# Mutating a minibinder against a Verrucomicrobiota acetyltransferase

The target is a putative colanic acid biosynthesis acetyltransferase from Verrucomicrobiota.

Target sequence: MKEPQHDSFQINLAECRTDWPASTKLKRGLWQCLCKPVYRLIPFRLSGIRIAILRVFGARIGHHCNIQKRVDILMPWNLEMGDYVALAHDTVLLNFARIRIESMSVVSQHSHLCTGSHDTSDPHFKLIYEPITIEAESWIASGAFVGPGVRIGRGCVIAARSVVTKDQPAWSICGGHPCKKLKERIVNNS

Starting binder sequence: SEEEEFEELKKDVEEDMKELAEIVDKMDDYDFDDPELSDEAKELLSKFMKKAEKIMKKINDFEKKQ

Here is the predicted structure of the unmutated complex.
């Protein structure tokens, strides 16, 4: 009884709102509650069926892609993948906005690609979204985090467990927290 | 109105989702880890895909009109 609750707070989560269209909320309900459980039942050996389910939900996925078990995709209709793209097991795509993964790219296990954040200055904790682009021939190594609005340049390697919150240059090996270029990526001619 | 159109869509989609839920419930009877996927399991998966596609088309068509 001694503390006026809302008078002493500068952050008011009760006023936190999302501005998603009602149709988007309906698609999220359909995917999350009914169809994602089926998608998760499909074993690794049937990767083509997993991809077909995602395409029904609007994902644009090229040829010769591989999506392993327990790859969690928030909104399949916001996913674009080129040809020969691999998503390893237990990756998480929080694609409130578009995630585009271009051809010949690999996202290794346990990595998180997150297009969403919150405005830290907003007393109502406003959600913000910005797309992620992983350009062709890139490799996101195990356990990396890629944040909203980041572009990973063509041929870039993101070292394991890196935290990537800014664009990374092409044909580079990058790593760390914060993630930065460590050296050039050299591909052998064999 | 736009609100009335969405409520009509929502009602239609919710009815389809009930039918989809029945298909999903039946799929729990099958072991999709079995290397030999039975004809019955394949048929259920096909029905699931067709129904889900129908629902998504309705929602997407509504979005195009907006």

All structures and binding effects described here are computed, and none has been measured.

## Design 1: F32L + A52N + I59R

With F32L + A52N + I59R, computed binding drops far below that of the starting binder, which remains the parent. In the parent, loop residue F32 rests on target I42, while in helix 2, A52 meets target F57 and I59 lies against target L26 and K27. The mutant cannot be placed reliably, so its contacts are unknown. Arginine beside a lysine, or a polar amide against an aromatic ring, could each be costly.

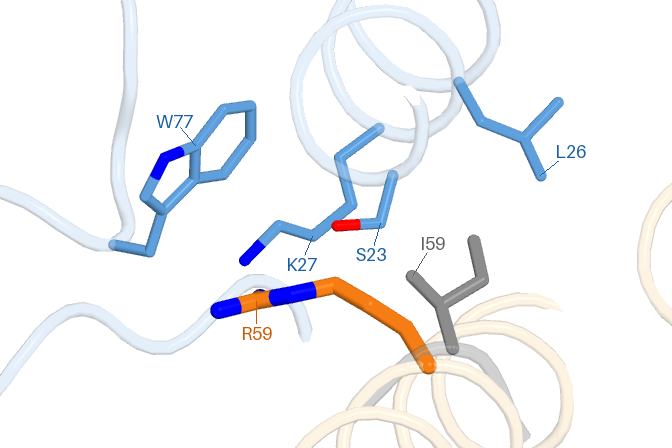
I59R, overlaid on the parent's pose near target S23, L26, K27 and W77, with the old side chain gray, the new one orange and target residues blue. Only one of the repeated predictions is pictured each time, with dashes for its possible hydrogen bonds; a bond that most other predictions lack is treated as absent in the text.

## Design 2: F6Y + M17L

F6Y + M17L scores far below the parent. Both sites are in helix 1, where F6 covers target A22 and L26, and M17 reaches target L30 and L34. No dependable model of the new complex emerges. Tyrosine may bring an unwelcome hydroxyl to a nonpolar patch, or branched leucine may fit less easily than flexible methionine.

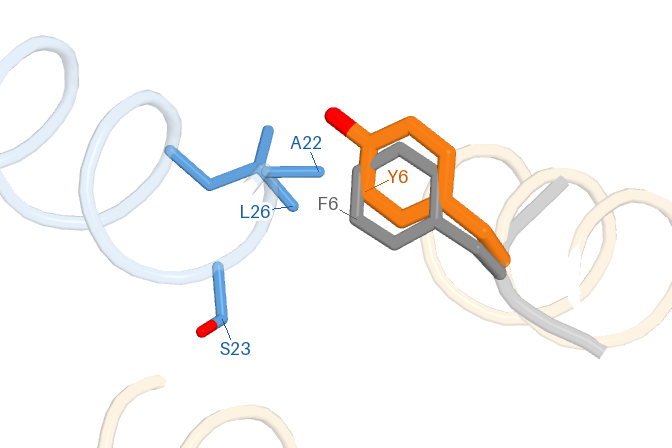
F6Y with target A22, S23 and L26.

## Design 3: F6L + V24W

Computed binding falls sharply for F6L + V24W. The pair removes the ring that covers target A22 and L26 and puts a bulky indole where helix 1 meets target V38. The binder's placement becomes uncertain, so lost surface and crowding are only possible explanations.

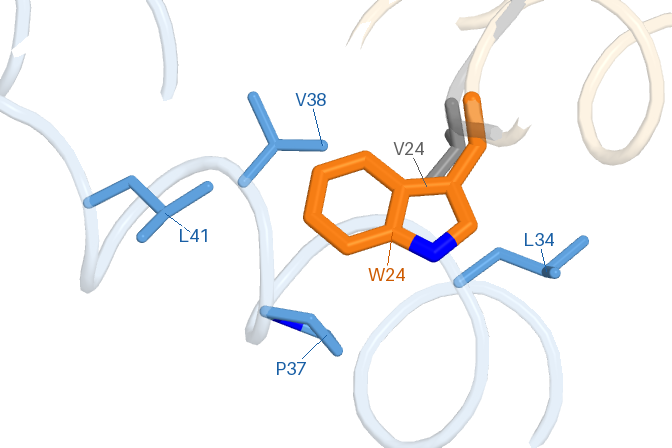
V24W with target L34, P37, V38 and L41.

## Design 4: I55L + E63M

I55L + E63M also lands far below the parent. In helix 2, I55 contacts target L30, and E63 makes a hydrogen bond to target S23 and a salt bridge to target K27. The mutant has no trustworthy pose, but methionine cannot replace those polar interactions, making it a likelier culprit than the leucine.

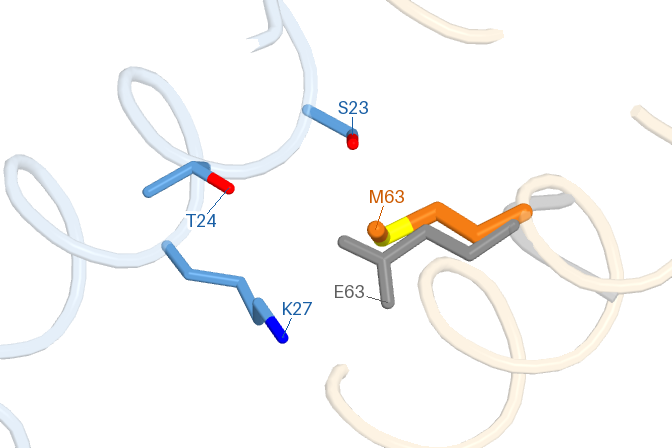
E63M, overlaid on the parent's pose, with target S23, T24 and K27.

## Design 5: D34S + L45I

D34S + L45I raises computed binding and becomes the parent. In the loop, S34 keeps the hydrogen bond to target R45 that D34 made through its backbone, a bond that needs no particular side chain. In helix 2, L45 sat against target I49, whereas I45 only grazes target I42 and I49. Binder L37 gains a contact with target L46, so the benefit may come from the loop settling differently, though neither mutation can be credited alone.

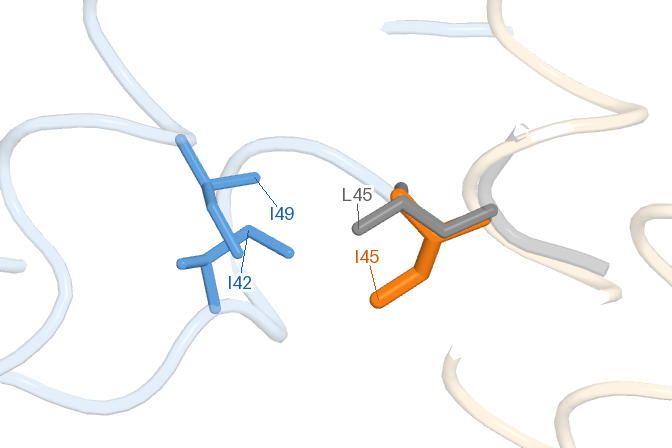
L45I with target I42 and I49.

## Design 6: F6M + E36D

For F6M + E36D, computed binding goes down steeply. M6 keeps target A22 and L26 but loses the parent's contact with target S23, and D36 brushes target R45 just as E36 did. Binder V13 leaves target L26, while binder L9 reaches it and N60 gains a hydrogen bond to target K27. These trades do not clearly explain so large a loss, though a flexible methionine may seat helix 1 less well than a flat ring.

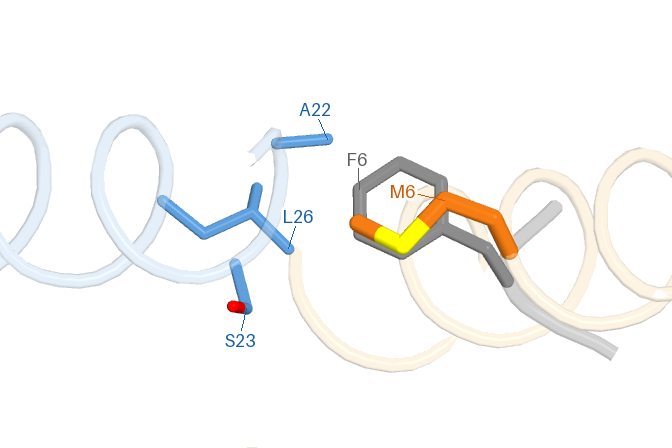
F6M with target A22, S23 and L26.

## Design 7: V13D + L20V + E36V

V13D + L20V + E36V scores well below the parent. Position 13 in helix 1 loses its contact with target L26, while the shorter V20 still reaches target L34. V36 gives up a faint contact with target R45, and binder P35 loses its backbone hydrogen bond to that arginine. Binder M17 and M49 gain contacts with target L26 and V56, respectively, but these may not offset placing a charge beside a hydrophobic surface.

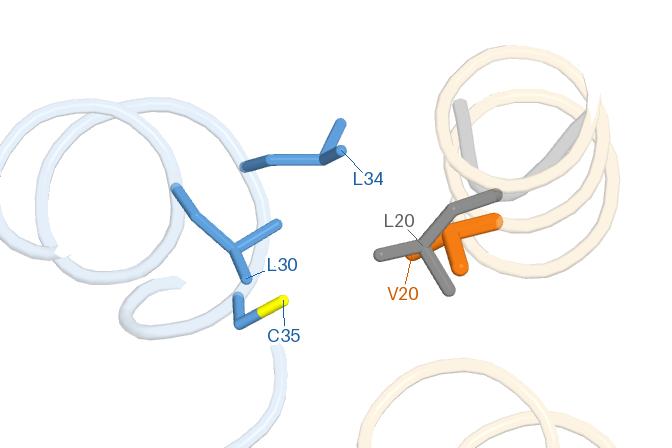
L20V with target L30, L34 and C35.

## Design 8: S34A + A52R + E63M

A large fall in computed binding follows S34A + A52R + E63M, and the binding geometry is unresolved. Alanine could in principle keep the backbone bond from position 34 to target R45. The other mutations look harder to accommodate: A52R puts a long, charged side chain against target F57, and E63M again removes the partner of target S23 and K27.

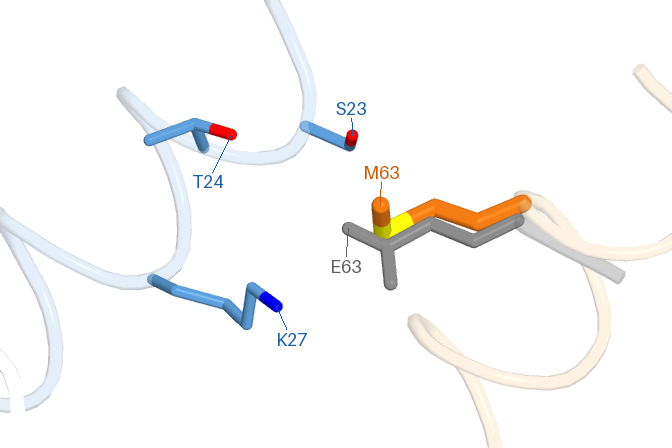
E63M, superimposed on the parent's pose, with target S23, T24 and K27.

## Design 9: S34D + P35W + L37I

S34D + P35W + L37I scores above the parent and replaces it, with I45 carried along. Positions 34 and 35 both give up their backbone hydrogen bonds to target R45. The restored D34 lightly touches target P43, F44, R45 and K69, W35 lies against target R45, and I37 adds target P43 to the existing contact with target L46. Tryptophan offers a broad face to an arginine, so better side-chain packing across the loop plausibly outweighs the lost bonds.

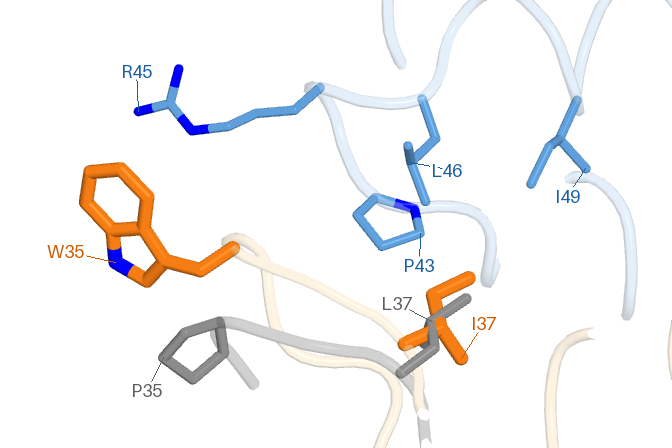
L37I and P35W with target P43, R45, L46 and I49.

## Design 10: V13I + E53D + F62V

Computed binding goes down with V13I + E53D + F62V. I13 keeps the contact with target L26, and in helix 2, D53 stays at the fringe of target V56. V62 retains target S23 and adds target L26. Nearby, however, binder F6 loses target A22 and L26, and E63 loses its hydrogen bond to target S23. Removing the ring at 62 may unsettle this end of the interface, despite a new salt bridge elsewhere between binder D33 and target K69.

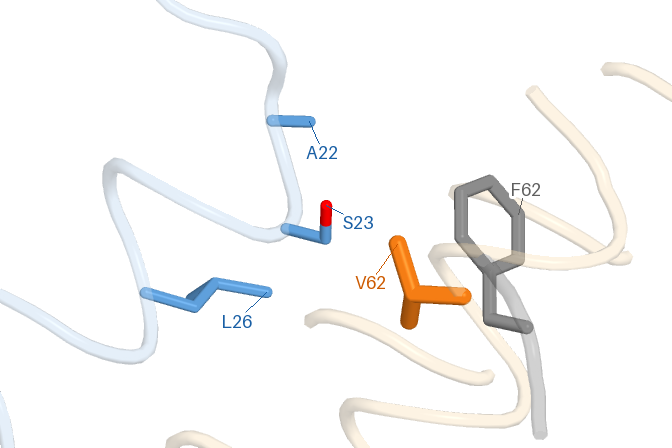
F62V with target A22, S23 and L26.

## Design 11: I45W + F48I + I55L

I45W + F48I + I55L scores far below the parent and yields no reliable complex. All three sites are in helix 2, where F48 spans target C35, V38 and I53, and I55 meets target L30. Isoleucine probably cannot fill the space of that ring, and tryptophan at 45 may be too large beside target I42 and I49.

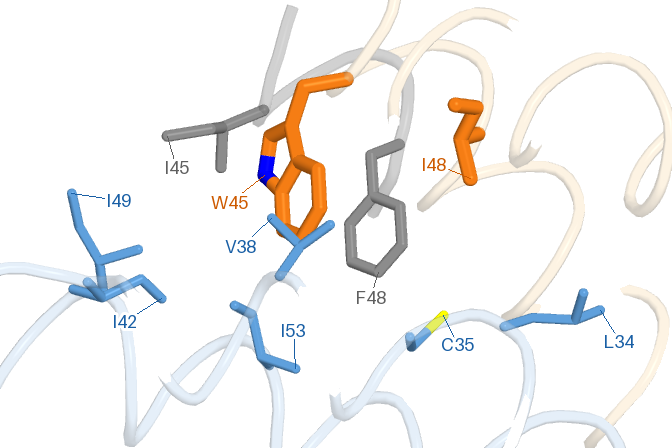
I45W and F48I with target L34, C35, V38, I42, I49 and I53.

## Design 12: V13I + E36Y

With V13I + E36Y, computed binding goes up, and both mutations enter the parent. Their own contacts do not explain the gain: I13 touches target L26 more lightly than valine did, and Y36, like E36, has no lasting contact with the target.

The effect may be indirect. Binder A21 gains target L34, F32 gains target P43, and D34 forms a hydrogen bond to the backbone of target F44. Meanwhile, binder M17, I37 and I55 lose target L34, L46 and L30, respectively. V13I also appeared in design 10, so it does not guarantee an improvement.

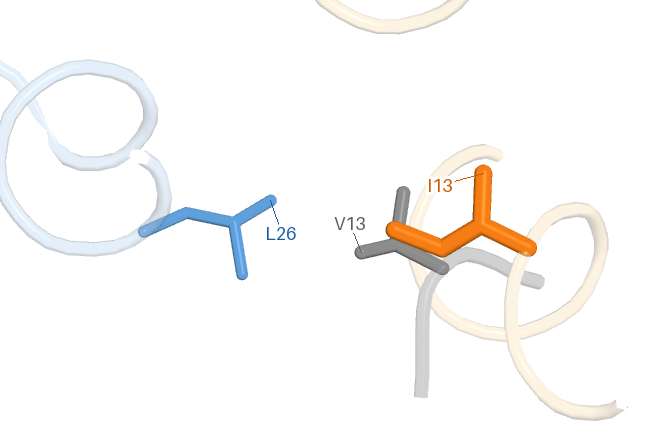
V13I with target L26.

## Design 13: F32V + A52V

F32V + A52V sends computed binding far down. F32 covered target L41 and P43, but valine reaches only P43. V52 keeps target F57 and adds target V56, yet binder A21 loses target L34, and D34 loses both its hydrogen bond to target F44 and its contact with target R45. The smaller residue may loosen the loop, or the larger one may shift helix 2.

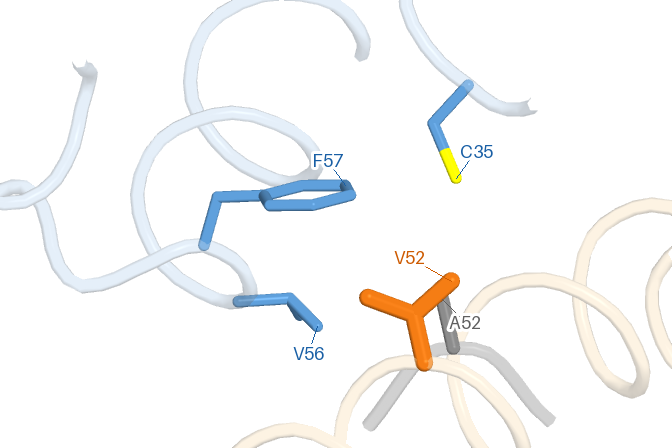
A52V with target C35, V56 and F57.

## Design 14: F32Y + D34T

F32Y + D34T scores below the parent. Y32 keeps target L41 but lets go of target P43. T34 only skims that proline, without the aspartate's hydrogen bond to target F44 or its contact with target R45. Binder I37 regains target L46 and M49 picks up target V56, but these apparently do not make up for the losses in the loop.

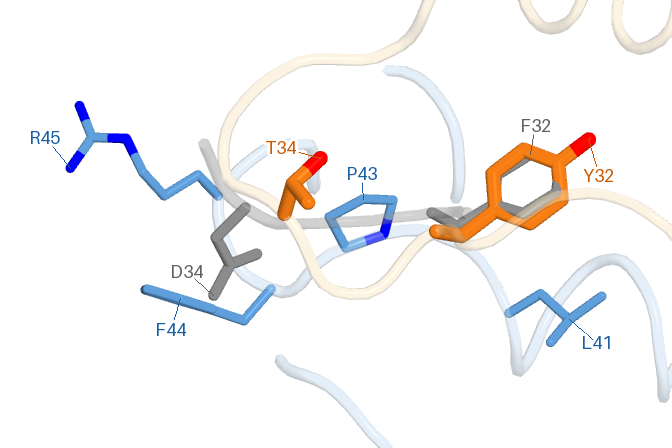
D34T and F32Y with target L41, P43, F44 and R45.

## Design 15: D34E + F62S

Computed binding declines for D34E + F62S. Glutamate preserves the charge, but it loses the interactions with target F44 and R45 and just brushes target P43, suggesting that side-chain length matters in this loop. S62 no longer holds the contact that F62 made with target S23. Either loss could contribute, even as binder I37, M49 and I55 gain hydrophobic contacts.

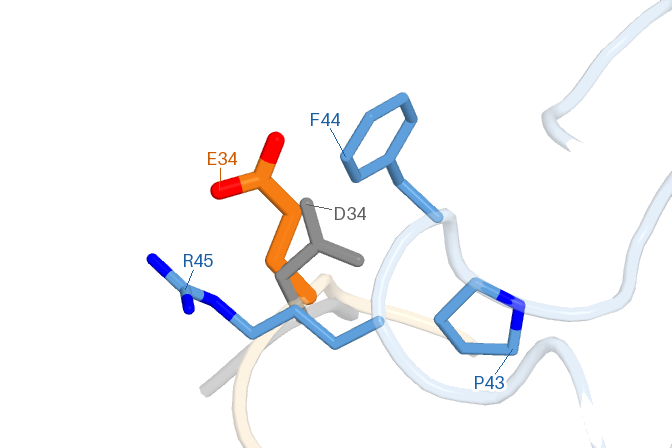
D34E with target P43, F44 and R45.

## Design 16: I45A + F48V + A52S

I45A + F48V + A52S comes out far below the parent, with no clear binding arrangement. The first two mutations strip hydrophobic bulk from helix 2, notably over target C35, V38 and I53, and the third adds a hydroxyl beside target F57. A poorly filled, more polar interface is a reasonable inference.

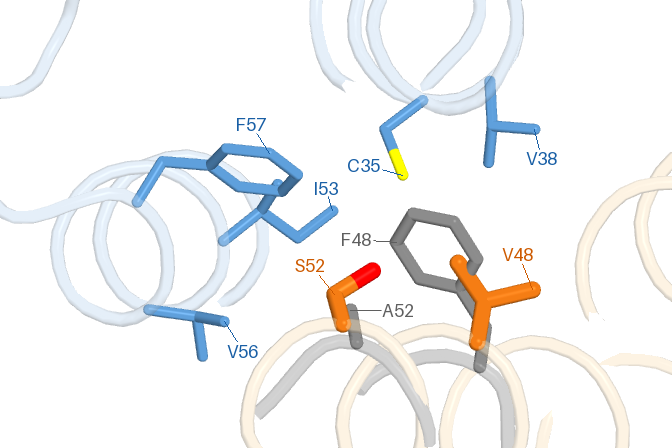
F48V and A52S with target C35, V38, I53, V56 and F57.

## Design 17: F48Y + A52N

F48Y + A52N lowers computed binding by a wide margin. Y48 keeps target C35, V38 and I53 and adds a hydrogen bond to the backbone of C35, while N52 still meets target F57. Across in helix 1, though, binder A21 and V24 both lose target L34. Burying polar groups means stripping away their water, and the new bond may not repay that cost.

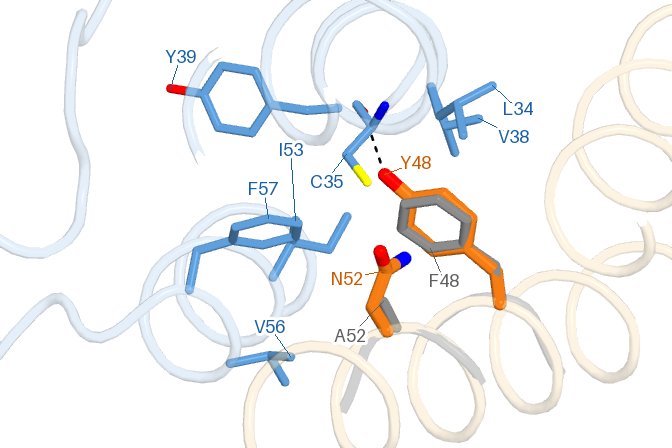
F48Y and A52N with target L34, C35, V38, Y39, I53, V56 and F57.

## Design 18: D34E + I45V + I59N

D34E + I45V + I59N scores far below the parent, and its pose is too uncertain to read. D34E repeats a change that accompanied loss of the bond to target F44, and I45V trims a light contact with target I42 and I49. I59N makes a residue polar where it lay against target L26 and K27. Any of these could contribute.

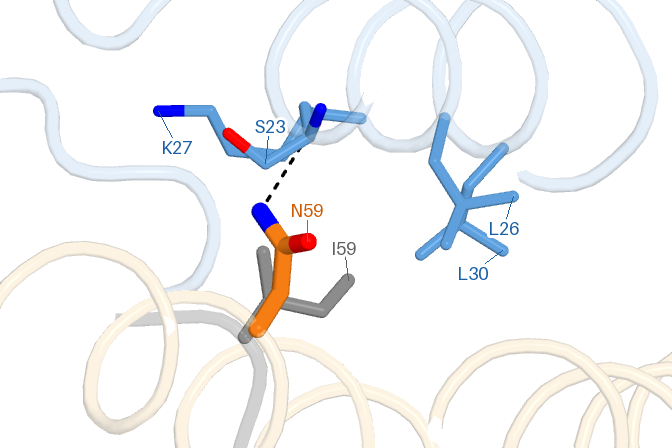
I59N with target S23, L26, K27 and L30.

## The resulting binder

Design 12 is the best overall, with a confidently modelled interface and computed binding far above the start. It carries V13I + P35W + E36Y + L37I + L45I, with position 34 back at its original aspartate.

Final sequence: SEEEEFEELKKDIEEDMKELAEIVDKMDDYDFDDWYISDEAKELISKFMKKAEKIMKKINDFEKKQ

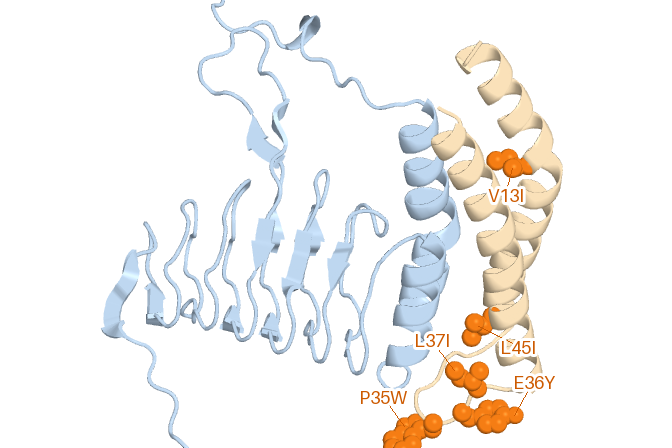
The final complex, with the target pale blue, the binder pale orange and side chains that differ from the start as orange spheres.

## What this target wants

The predictions favor a hydrophobic face across both binder helices. In helix 1, F6 covers target A22, S23 and L26, M17 meets target L30, and L20, A21, V24 and M27 line target L34 and V38. In helix 2, they favor phenylalanine at 48 over target C35, V38 and I53, methionines at 49 and 56, a small alanine at 52 against target F57, and isoleucine at 59 beside target L26 and K27. At the edge, F62 meets target S23, and E63 supplies polar partners for target S23 and K27.

The gains in computed binding all involve the loop. There the predictions favor F32 over target L41 and P43, a short acidic D34 bonded to the backbone of target F44, and I37 against target P43. W35, Y36, I13 and I45 come with improved designs but are not prominent contacts in the final model.

The changes to avoid are replacing the phenylalanines at 6, 32, 48 and 62, enlarging A52, adding polar or charged groups to the hydrophobic face, and removing the charge at 63. Because every design combines mutations, these preferences are inferred from patterns, and no single position is tested alone.